Design review of a minibinder against TsaE

The target is the tRNA threonylcarbamoyladenosine biosynthesis protein TsaE, from the Terrabacteria group.

Target sequence: MKELKVITKSVEETHALGEKLGAHAKPDMVFLMKGDLGAGKTCLTQGIAKGLGITRTVTSPTFTIQKLYHGRLELNHIDAYRLEGVHQDLGFDEYLTDGGLTVIEWSQFVPDLVPEEYLSISIRLLEESDREFTMTANGAEYEQLLEEIR

Starting binder sequence: GYLAHYRREYGSRAGIAAALERTKRDLVVVKEWMAEPQDQLANSSSGRKRARYQGMIAKVAKAIEQIKEKIRQLKQALRE

In silico complex, binder last:
């Protein structure tokens, strides 16, 4: 399946969705997180970390750019917000998917880090604080992931 | 000189000055990126993981030195 939409009605439901994603993530997968500030990107990532068995508190790395966590897979959490306009080749693309799961917020600022295959997760805030997660698979491995979490 | 070089890229002395300020901001951002691989290296005993974090540190360090050199050149261009 190439697309899955899920509506959550609480932080707990968002964590549960993330937990499914983390539990089924495979080595070298990349998730692109899209959504406005406060839409639920960090909340979903906390769930993903839980699905990977990560016990550390997961916070947005907006100012530190990158945070690494250790679970079933290494979680490489990147927030590229502060990289807008940075034109230096940092060479991190060879290291971002070394057997781990990479989650990128604001990926439009780091197009060179975006692989040909990835999961896109768009988050829209609905009325009464419900959230709609639109997950779009780009690649067969990601289509299978969506089938597994359906 | 550096003025002629950077005038071609940035169009004017004003363009060079703006590039200098952006490059200074890039230096701050890139220096902050160093913290995470350094922390991971300090807390890792695995040879493979240590090599990965050392590689990350080396790439960021190289970028920092290139940005510093660009800052020096842009400053020199504005003095010419």
């Amino acid at each position: 399946m190439k697309e899955l939409k899920v509506i959550t009605k609480s932080v707990e439901e968002t964590h549960a969705l993330g937990e499914k994603l983390g539990a089924h993530a495979k080595p070298d997968m990349v998730f692109l997180m899209k959504g406005d500030l406060g839409a639920g990107k960090t909340c979903l990532t906390q769930g993903i970390a839980k699905g990977l068995g990560i016990t550390r508190t997961v916070t947005s790395p907006t100012f530190t750019i990158q945070k690494l966590y250790h679970g079933r897979l290494e979680l490489n959490h990147i927030d590229a917000y502060r990289l807008e306009g940075v034109h230096q080749d940092l060479g991190f693309d060879e290291y971002l998917t070394d057997g781990g799961l990479t989650v990128i917020e604001w990926s439009q600022f780091v197009p060179d880090l975006v692989p040909e295959e990835y999961l896109s997760i768009s988050i829209r805030l609905l009325e009464e604080s419900d959230r709609e997660f639109t997950m779009t698979a780009n690649g067969a491995e990601y289509e299978q992931l969506l089938e597994e979490i359906r | 000189g550096y003025l002629a070089h950077y005038r071609r890229e940035y169009g004017s002395r004003a363009g060079i000055a703006a590039a200098l300020e952006r490059t200074k901001r890039d230096l701050v951002v890139v220096k902050e990126w160093m913290a995470e691989p350094q922390d991971q290296l300090a807390n890792s005993s695995s040879g493979r993981k240590r090599a990965r974090y050392q590689g990350m540190i080396a790439k960021v360090a190289k970028a920092i030195e290139q940005i510093k050199e660009k800052i020096r050149q842009l400053k020199q261009a504005l003095r010419e």

All structures and binding outcomes here are computed predictions, and none comes from an assay.

The first variant, Glu36Ile+Ile67His, is predicted to destabilize the complex with the target. It removes a charge from binder helix 2 and puts a polar ring in place of an aliphatic side chain in helix 3. Neither design can be placed reliably on the target, so contacts cannot explain the loss. The starting design remains the parent sequence, the one on which further edits are made.

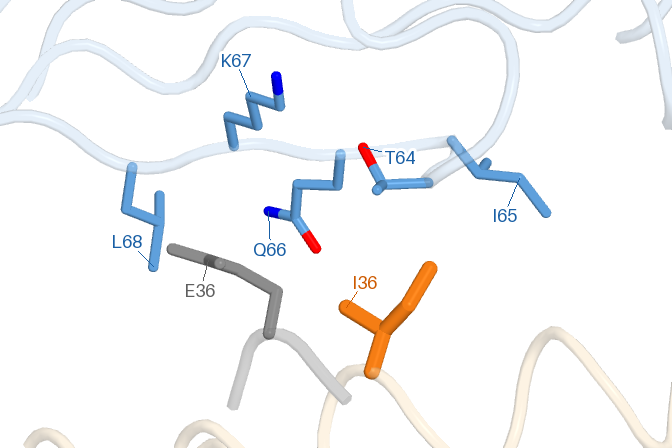
Glu36Ile beside target residues Thr64 to Leu68, with the old side chain in gray, the new one in orange and target residues in blue. Throughout, dashed lines are the polar contacts of just the one model drawn; a bond that most other predictions lack is treated as absent in the text.

Next, Lys59Ala is examined, and predicted binding is diminished by it. The edit trims a long, positively charged side chain in helix 3 to a methyl group. The binder's position is uncertain before and after, so no particular lost contact can be blamed. Lys59 stays.

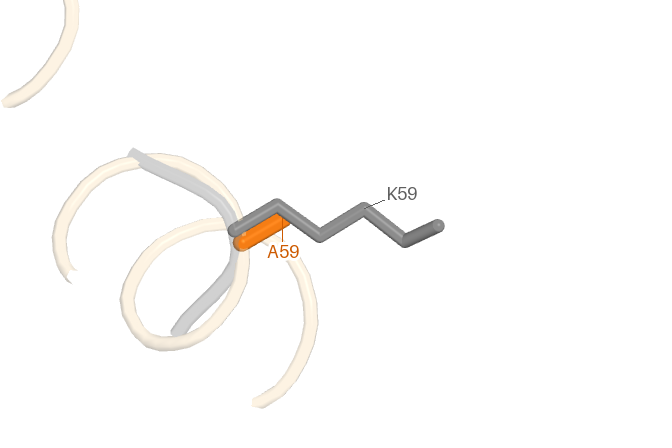
Lys59Ala, with the old binder laid onto the new pose and no target residue near enough to draw.

The Tyr53Phe variant's affinity is estimated to be close to that of the parent sequence. This helix 3 edit keeps the aromatic ring and removes only its hydroxyl. With no dependable model of either complex, the tie says little about the hydroxyl's role, and the edit is not carried forward.

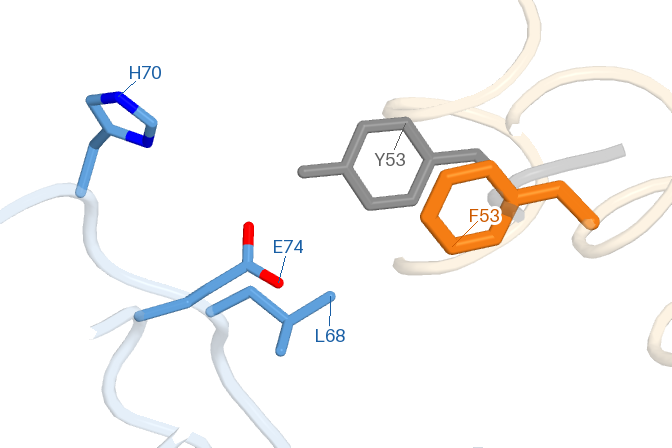
Tyr53Phe with target residues Leu68, His70 and Glu74.

Lys59Thr destabilizes the modelled complex. Threonine is polar where alanine is not, but both lack lysine's reach and charge, which may be what this helix 3 position needs. That remains an inference, since the binding geometry is unresolved. The parent sequence stands.

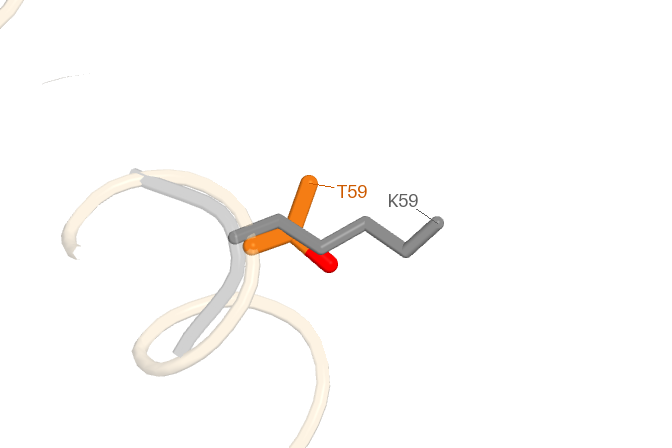
Lys59Thr, with the old binder superposed on the new pose and no target residue within drawing range.

With Glu36Ile+Lys59Val, predicted binding is diminished. Helices 2 and 3 each exchange a charged residue for a branched hydrophobic one, and no trustworthy placement results. The loss agrees with the other replacements of binder Lys59, although it cannot be assigned to either edit alone. Both are dropped.

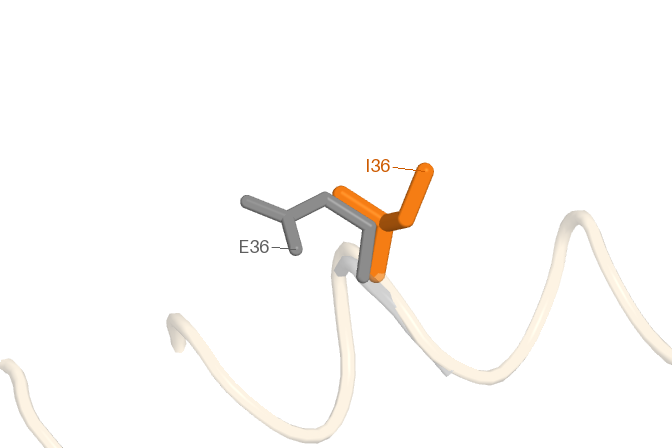
Glu36Ile, with the old binder laid onto the new pose and no target residue close enough to show.

The Gln40Ile+Lys49Leu variant's affinity is estimated to be lower than that of the parent sequence. An amide in helix 2 and an amine in helix 3 give way to side chains that cannot form hydrogen bonds or salt bridges. The models are too uncertain to show whether that is the cause, and neither edit is kept.

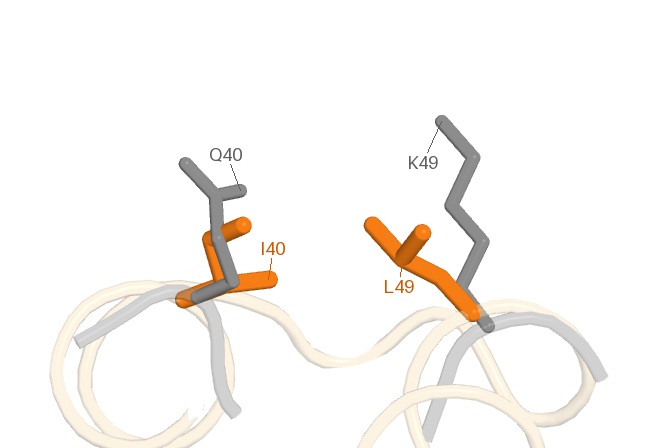
Gln40Ile+Lys49Leu, with the old binder overlaid on the new pose and no target residue near enough to draw.

Lys75Glu leaves the predicted stability of the complex about unchanged. It reverses a charge near the end of helix 3, and where the binder sits remains unclear. The parent sequence keeps Lys75.

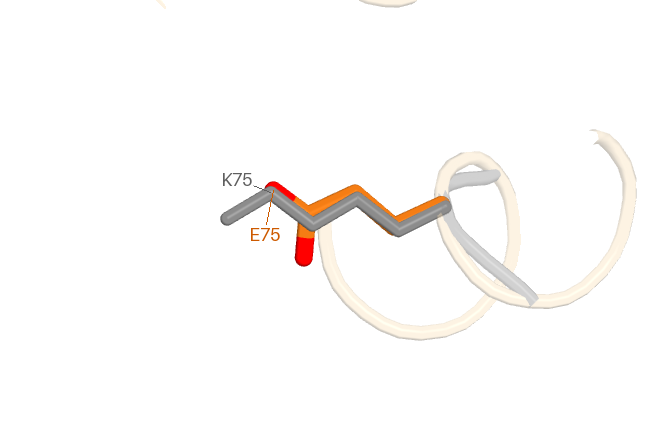
Lys75Glu, with the old binder superposed on the new pose and no target residue within drawing range.

When Asp26His+Met56Val is examined, predicted binding is greatly enhanced, and the binder now takes up a well-defined position. Its His26, in helix 2, forms a hydrogen bond to the backbone of target Glu84 and rests against Gly85 and Val86 in the same loop. Its Val56, in helix 3, sits against target Gly91, Glu94 and Tyr95.

This stretch of the target is rich in acidic residues, so replacing aspartate may relieve repulsion while supplying a hydrogen bond donor. Compact valine may also let helix 3 approach more closely than methionine does. Neither edit is tested alone, so the gain belongs to the pair. This variant becomes the parent sequence.

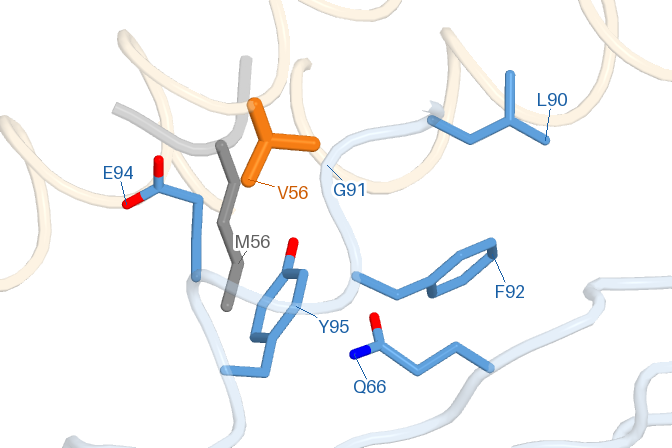
Met56Val with target residues including Gly91, Glu94 and Tyr95.

The Arg52Glu+Val60Arg variant's affinity is estimated to be far lower than that of the parent sequence. In the parent's helix 3, Arg52 forms salt bridges with target Glu74 and Asp98 and lies against target Glu94 and Tyr95, while Val60 meets target Leu90. The variant has no reliable placement. Glutamate probably repels the acids that arginine pairs with, and a long charged residue seems ill suited to a leucine contact, but the effects cannot be separated. Both edits are discarded.

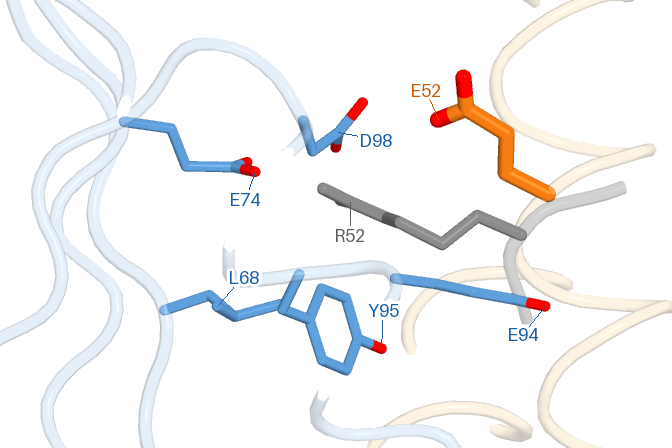
Arg52Glu with target residues Leu68, Glu74, Glu94, Tyr95 and Asp98.

Glu36His+Arg52Lys is predicted to destabilize the complex. In helix 2, Glu36 only grazes target Gln66, whereas His36 rests against it and hydrogen bonds to the backbone of target Thr64. Binder Lys52 keeps the salt bridge to target Asp98 and the contact with Glu94, but loses target Glu74 and Tyr95. Elsewhere, binder Gln40 loses its hydrogen bonds to target Gln66 and Tyr95, and binder Lys49 its salt bridge to target Glu74. Charge alone may not replace arginine's broad guanidinium group, though His36 could also contribute. The parent sequence is retained.

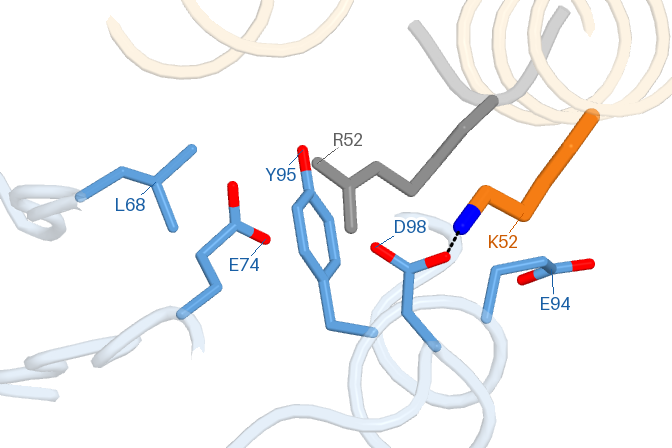
Arg52Lys with target residues Leu68, Glu74, Glu94, Tyr95 and Asp98.

Predicted binding is essentially unaffected by His26Asn+Trp33Arg, both in helix 2. Asn26 still touches target Val86 but gives up Gly85 and the backbone bond to Glu84. Binder Trp33 lies against target Ile65, Gln66, Leu90, Phe92 and Tyr95 and bonds to the Leu90 backbone. Arg33 preserves that bond and the Leu90 and Phe92 contacts, and hydrogen bonds to target Gln66. Binder Gln40 loses its own bond to Gln66, while binder Glu36 gains contact with target Lys67 and a bond to the target's Leu68 backbone. Gains and losses may cancel, and neither edit is adopted.

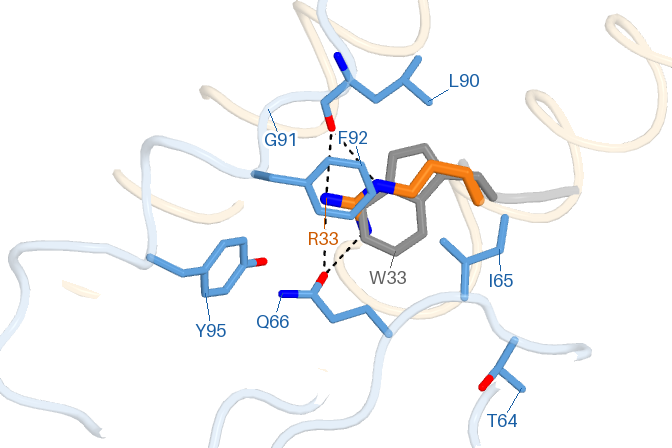
Trp33Arg with target residues including Ile65, Gln66, Leu90, Phe92 and Tyr95.

The Ile67Met variant's affinity is estimated to be lower than that of the parent sequence. In helix 3, isoleucine touches target Gln88, and the longer methionine also reaches target Val86. However, binder Trp33 loses its bond to the target's Leu90 backbone and its contact with target Tyr95. Extra reach at the edge of the interface appears to cost a better fit at the center, and Ile67 stays.

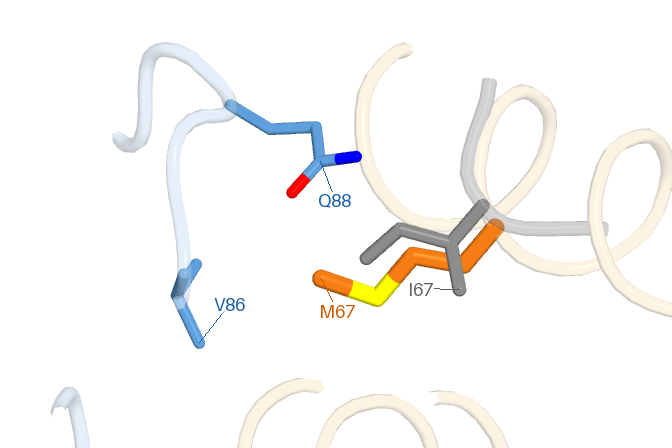
Ile67Met with target residues Val86 and Gln88.

Val56Trp strongly destabilizes the modelled complex. Valine fits against target Gly91, Glu94 and Tyr95, whereas the tryptophan variant has no clear binding position. Glycine allows a close approach to the target backbone, and an indole ring probably needs more room than this spot offers. Val56 is kept.

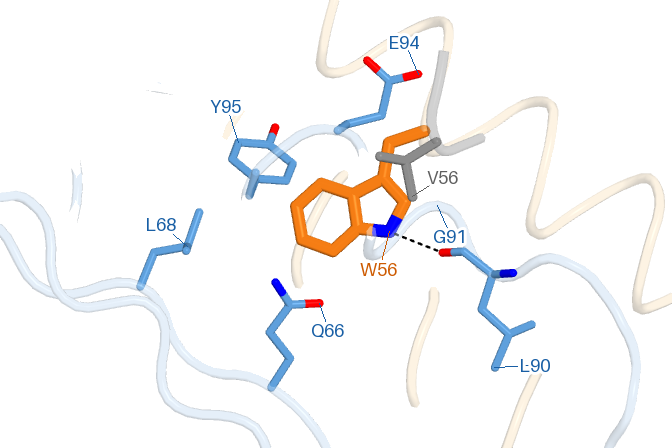
Val56Trp with target residues including Leu90, Gly91, Glu94 and Tyr95.

Here Val29Tyr is examined, and predicted binding is sharply diminished by it. Both side chains contact target Arg82 from helix 2, so the larger ring finds no new partner. Meanwhile, binder Trp33 loses its packing and backbone hydrogen bond with target Leu90, and binder Val56 parts from target Gly91. The added bulk seems to push the binder away from this loop. The edit is dropped.

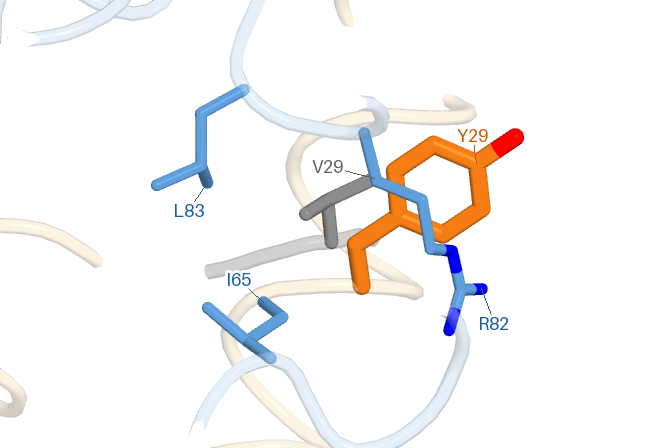
Val29Tyr with target residues Ile65, Arg82 and Leu83.

The Tyr53Phe+Ile67Leu variant's affinity is estimated to be far below that of the parent sequence. Both helix 3 positions keep their partners, target Tyr95 and Gln88 respectively. The visible change is at binder Gln40, which loses its hydrogen bonds to target Gln66 and Tyr95 along with its packing against Tyr95. The edited residues' own contacts do not explain this. The earlier tie for Tyr53Phe comes from a different parent with an uncertain placement, so it does not single out Leu67 as the cause. Neither edit is kept.

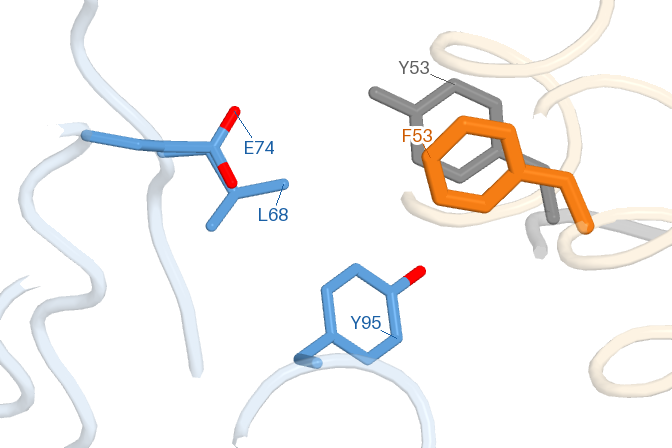
Tyr53Phe with target residues Leu68, Glu74 and Tyr95.

Gln40Met+Lys59Asn is predicted to destabilize the complex severely. In the parent sequence, Gln40 hydrogen bonds to target Gln66 and Tyr95 and lies against target Leu68 and Tyr95. Binder Lys59 forms salt bridges with target Asp89, Asp93 and Glu94 and also touches Gly91. The variant cannot be positioned with confidence. Methionine lacks the amide and asparagine lacks the charge, so either edit could be costly, and the parent sequence stands.

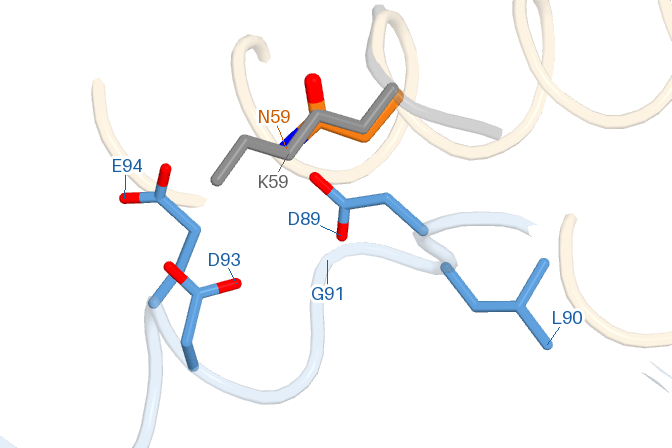
Lys59Asn, with the variant laid onto the earlier design's pose, beside target Asp89, Leu90, Gly91, Asp93 and Glu94.

With Arg52Ser, predicted binding is greatly diminished. Serine is neutral and too short to span target Glu74 and Asp98 as arginine does, and the binder no longer has a well-defined position. This lone edit is the clearest evidence that Arg52 matters, probably through those salt bridges and its packing against target Glu94 and Tyr95. Arginine stays.

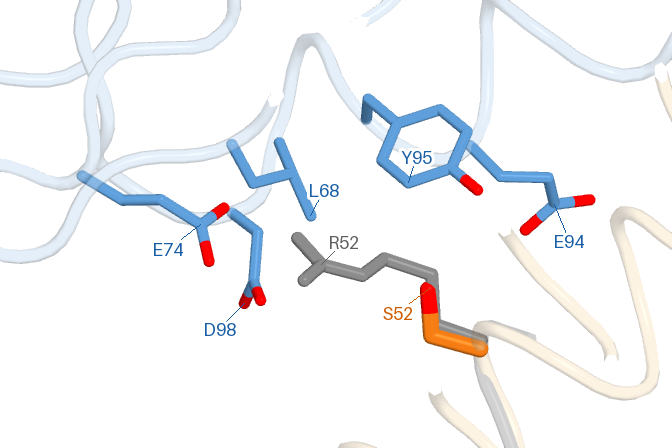
Arg52Ser, with the variant laid onto the earlier design's pose, beside target Leu68, Glu74, Glu94, Tyr95 and Asp98.

The Pro37Val variant's affinity is estimated to be higher than that of the parent sequence. Either residue only brushes target Tyr95, and binder Trp33 loses its contact with target Ile65, so the contacts do not account for the gain. Proline lacks the backbone NH used in helical hydrogen bonding, and replacing it may steady helix 2 between binder Trp33 and Gln40. The edit is carried forward.

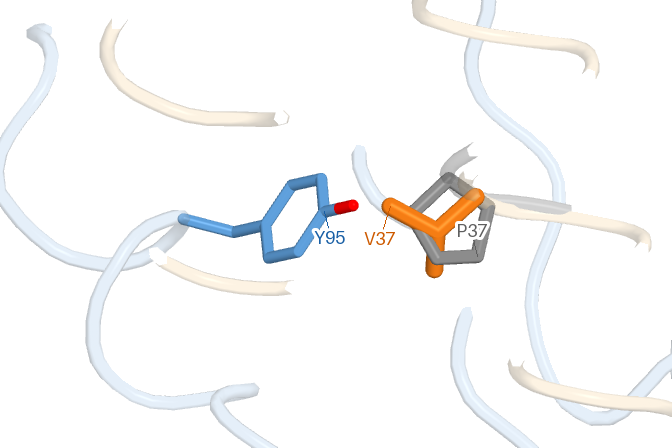
Pro37Val with target residue Tyr95.

The best design overall is Asp26His+Pro37Val+Met56Val, which is predicted to bind far better than the starting design and has a confidently modelled interface.

Final binder sequence: GYLAHYRREYGSRAGIAAALERTKRHLVVVKEWMAEVQDQLANSSSGRKRARYQGVIAKVAKAIEQIKEKIRQLKQALRE

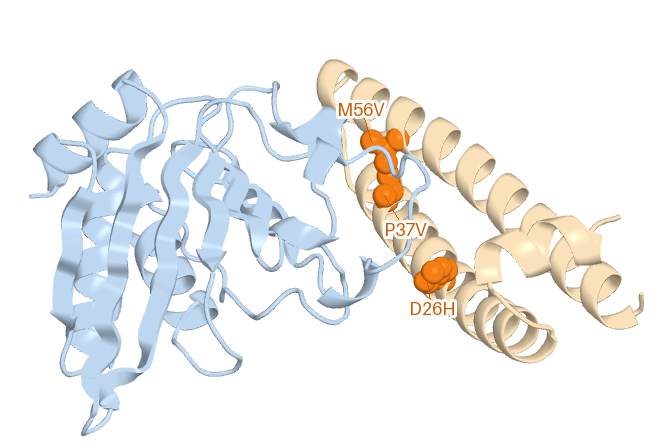
The whole final complex, with the target in pale blue, the binder in pale orange and the side chains from Asp26His+Pro37Val+Met56Val as orange spheres.

The predictions favor a binder that meets this target's acidic residues with long, positively charged side chains on helix 3. Binder Arg52 bridges target Glu74 and Asp98, and every variant that replaces it fares worse, including the one with lysine. Binder Lys59 serves target Asp89, Asp93 and Glu94, while binder Arg48 and Lys49 pair with target Asp98 and Glu74 respectively. Among these charges, the models favor compact hydrophobic residues, with Val56 against target Gly91 and Tyr95, and Val60 against target Leu90. Binder Tyr53 covers target Leu68 and Tyr95, and Ile67 is preferred to methionine beside target Gln88.

On helix 2, the favored arrangement has His26 bonding to the target's Glu84 backbone, a small Val29 and an acidic Glu32 beside target Arg82, and valine rather than proline at position 37. Binder Trp33 supplies a large side chain that both covers target Leu90 and bonds to its backbone, a role that arginine can also fill in the variant with Asn26. The amide of binder Gln40 links target Gln66 and Tyr95. Support for binder positions 26, 33, 40, 49 and 60 comes from paired edits and modelled contacts, and for 32 and 48 from contacts alone.

The predictions argue against bulky aromatic rings at binder positions 29 and 56, and against giving up the positive charge at 52 or 59. They also suggest caution with any edit that gains a local contact while loosening the hold of binder Trp33 or Gln40 on the target.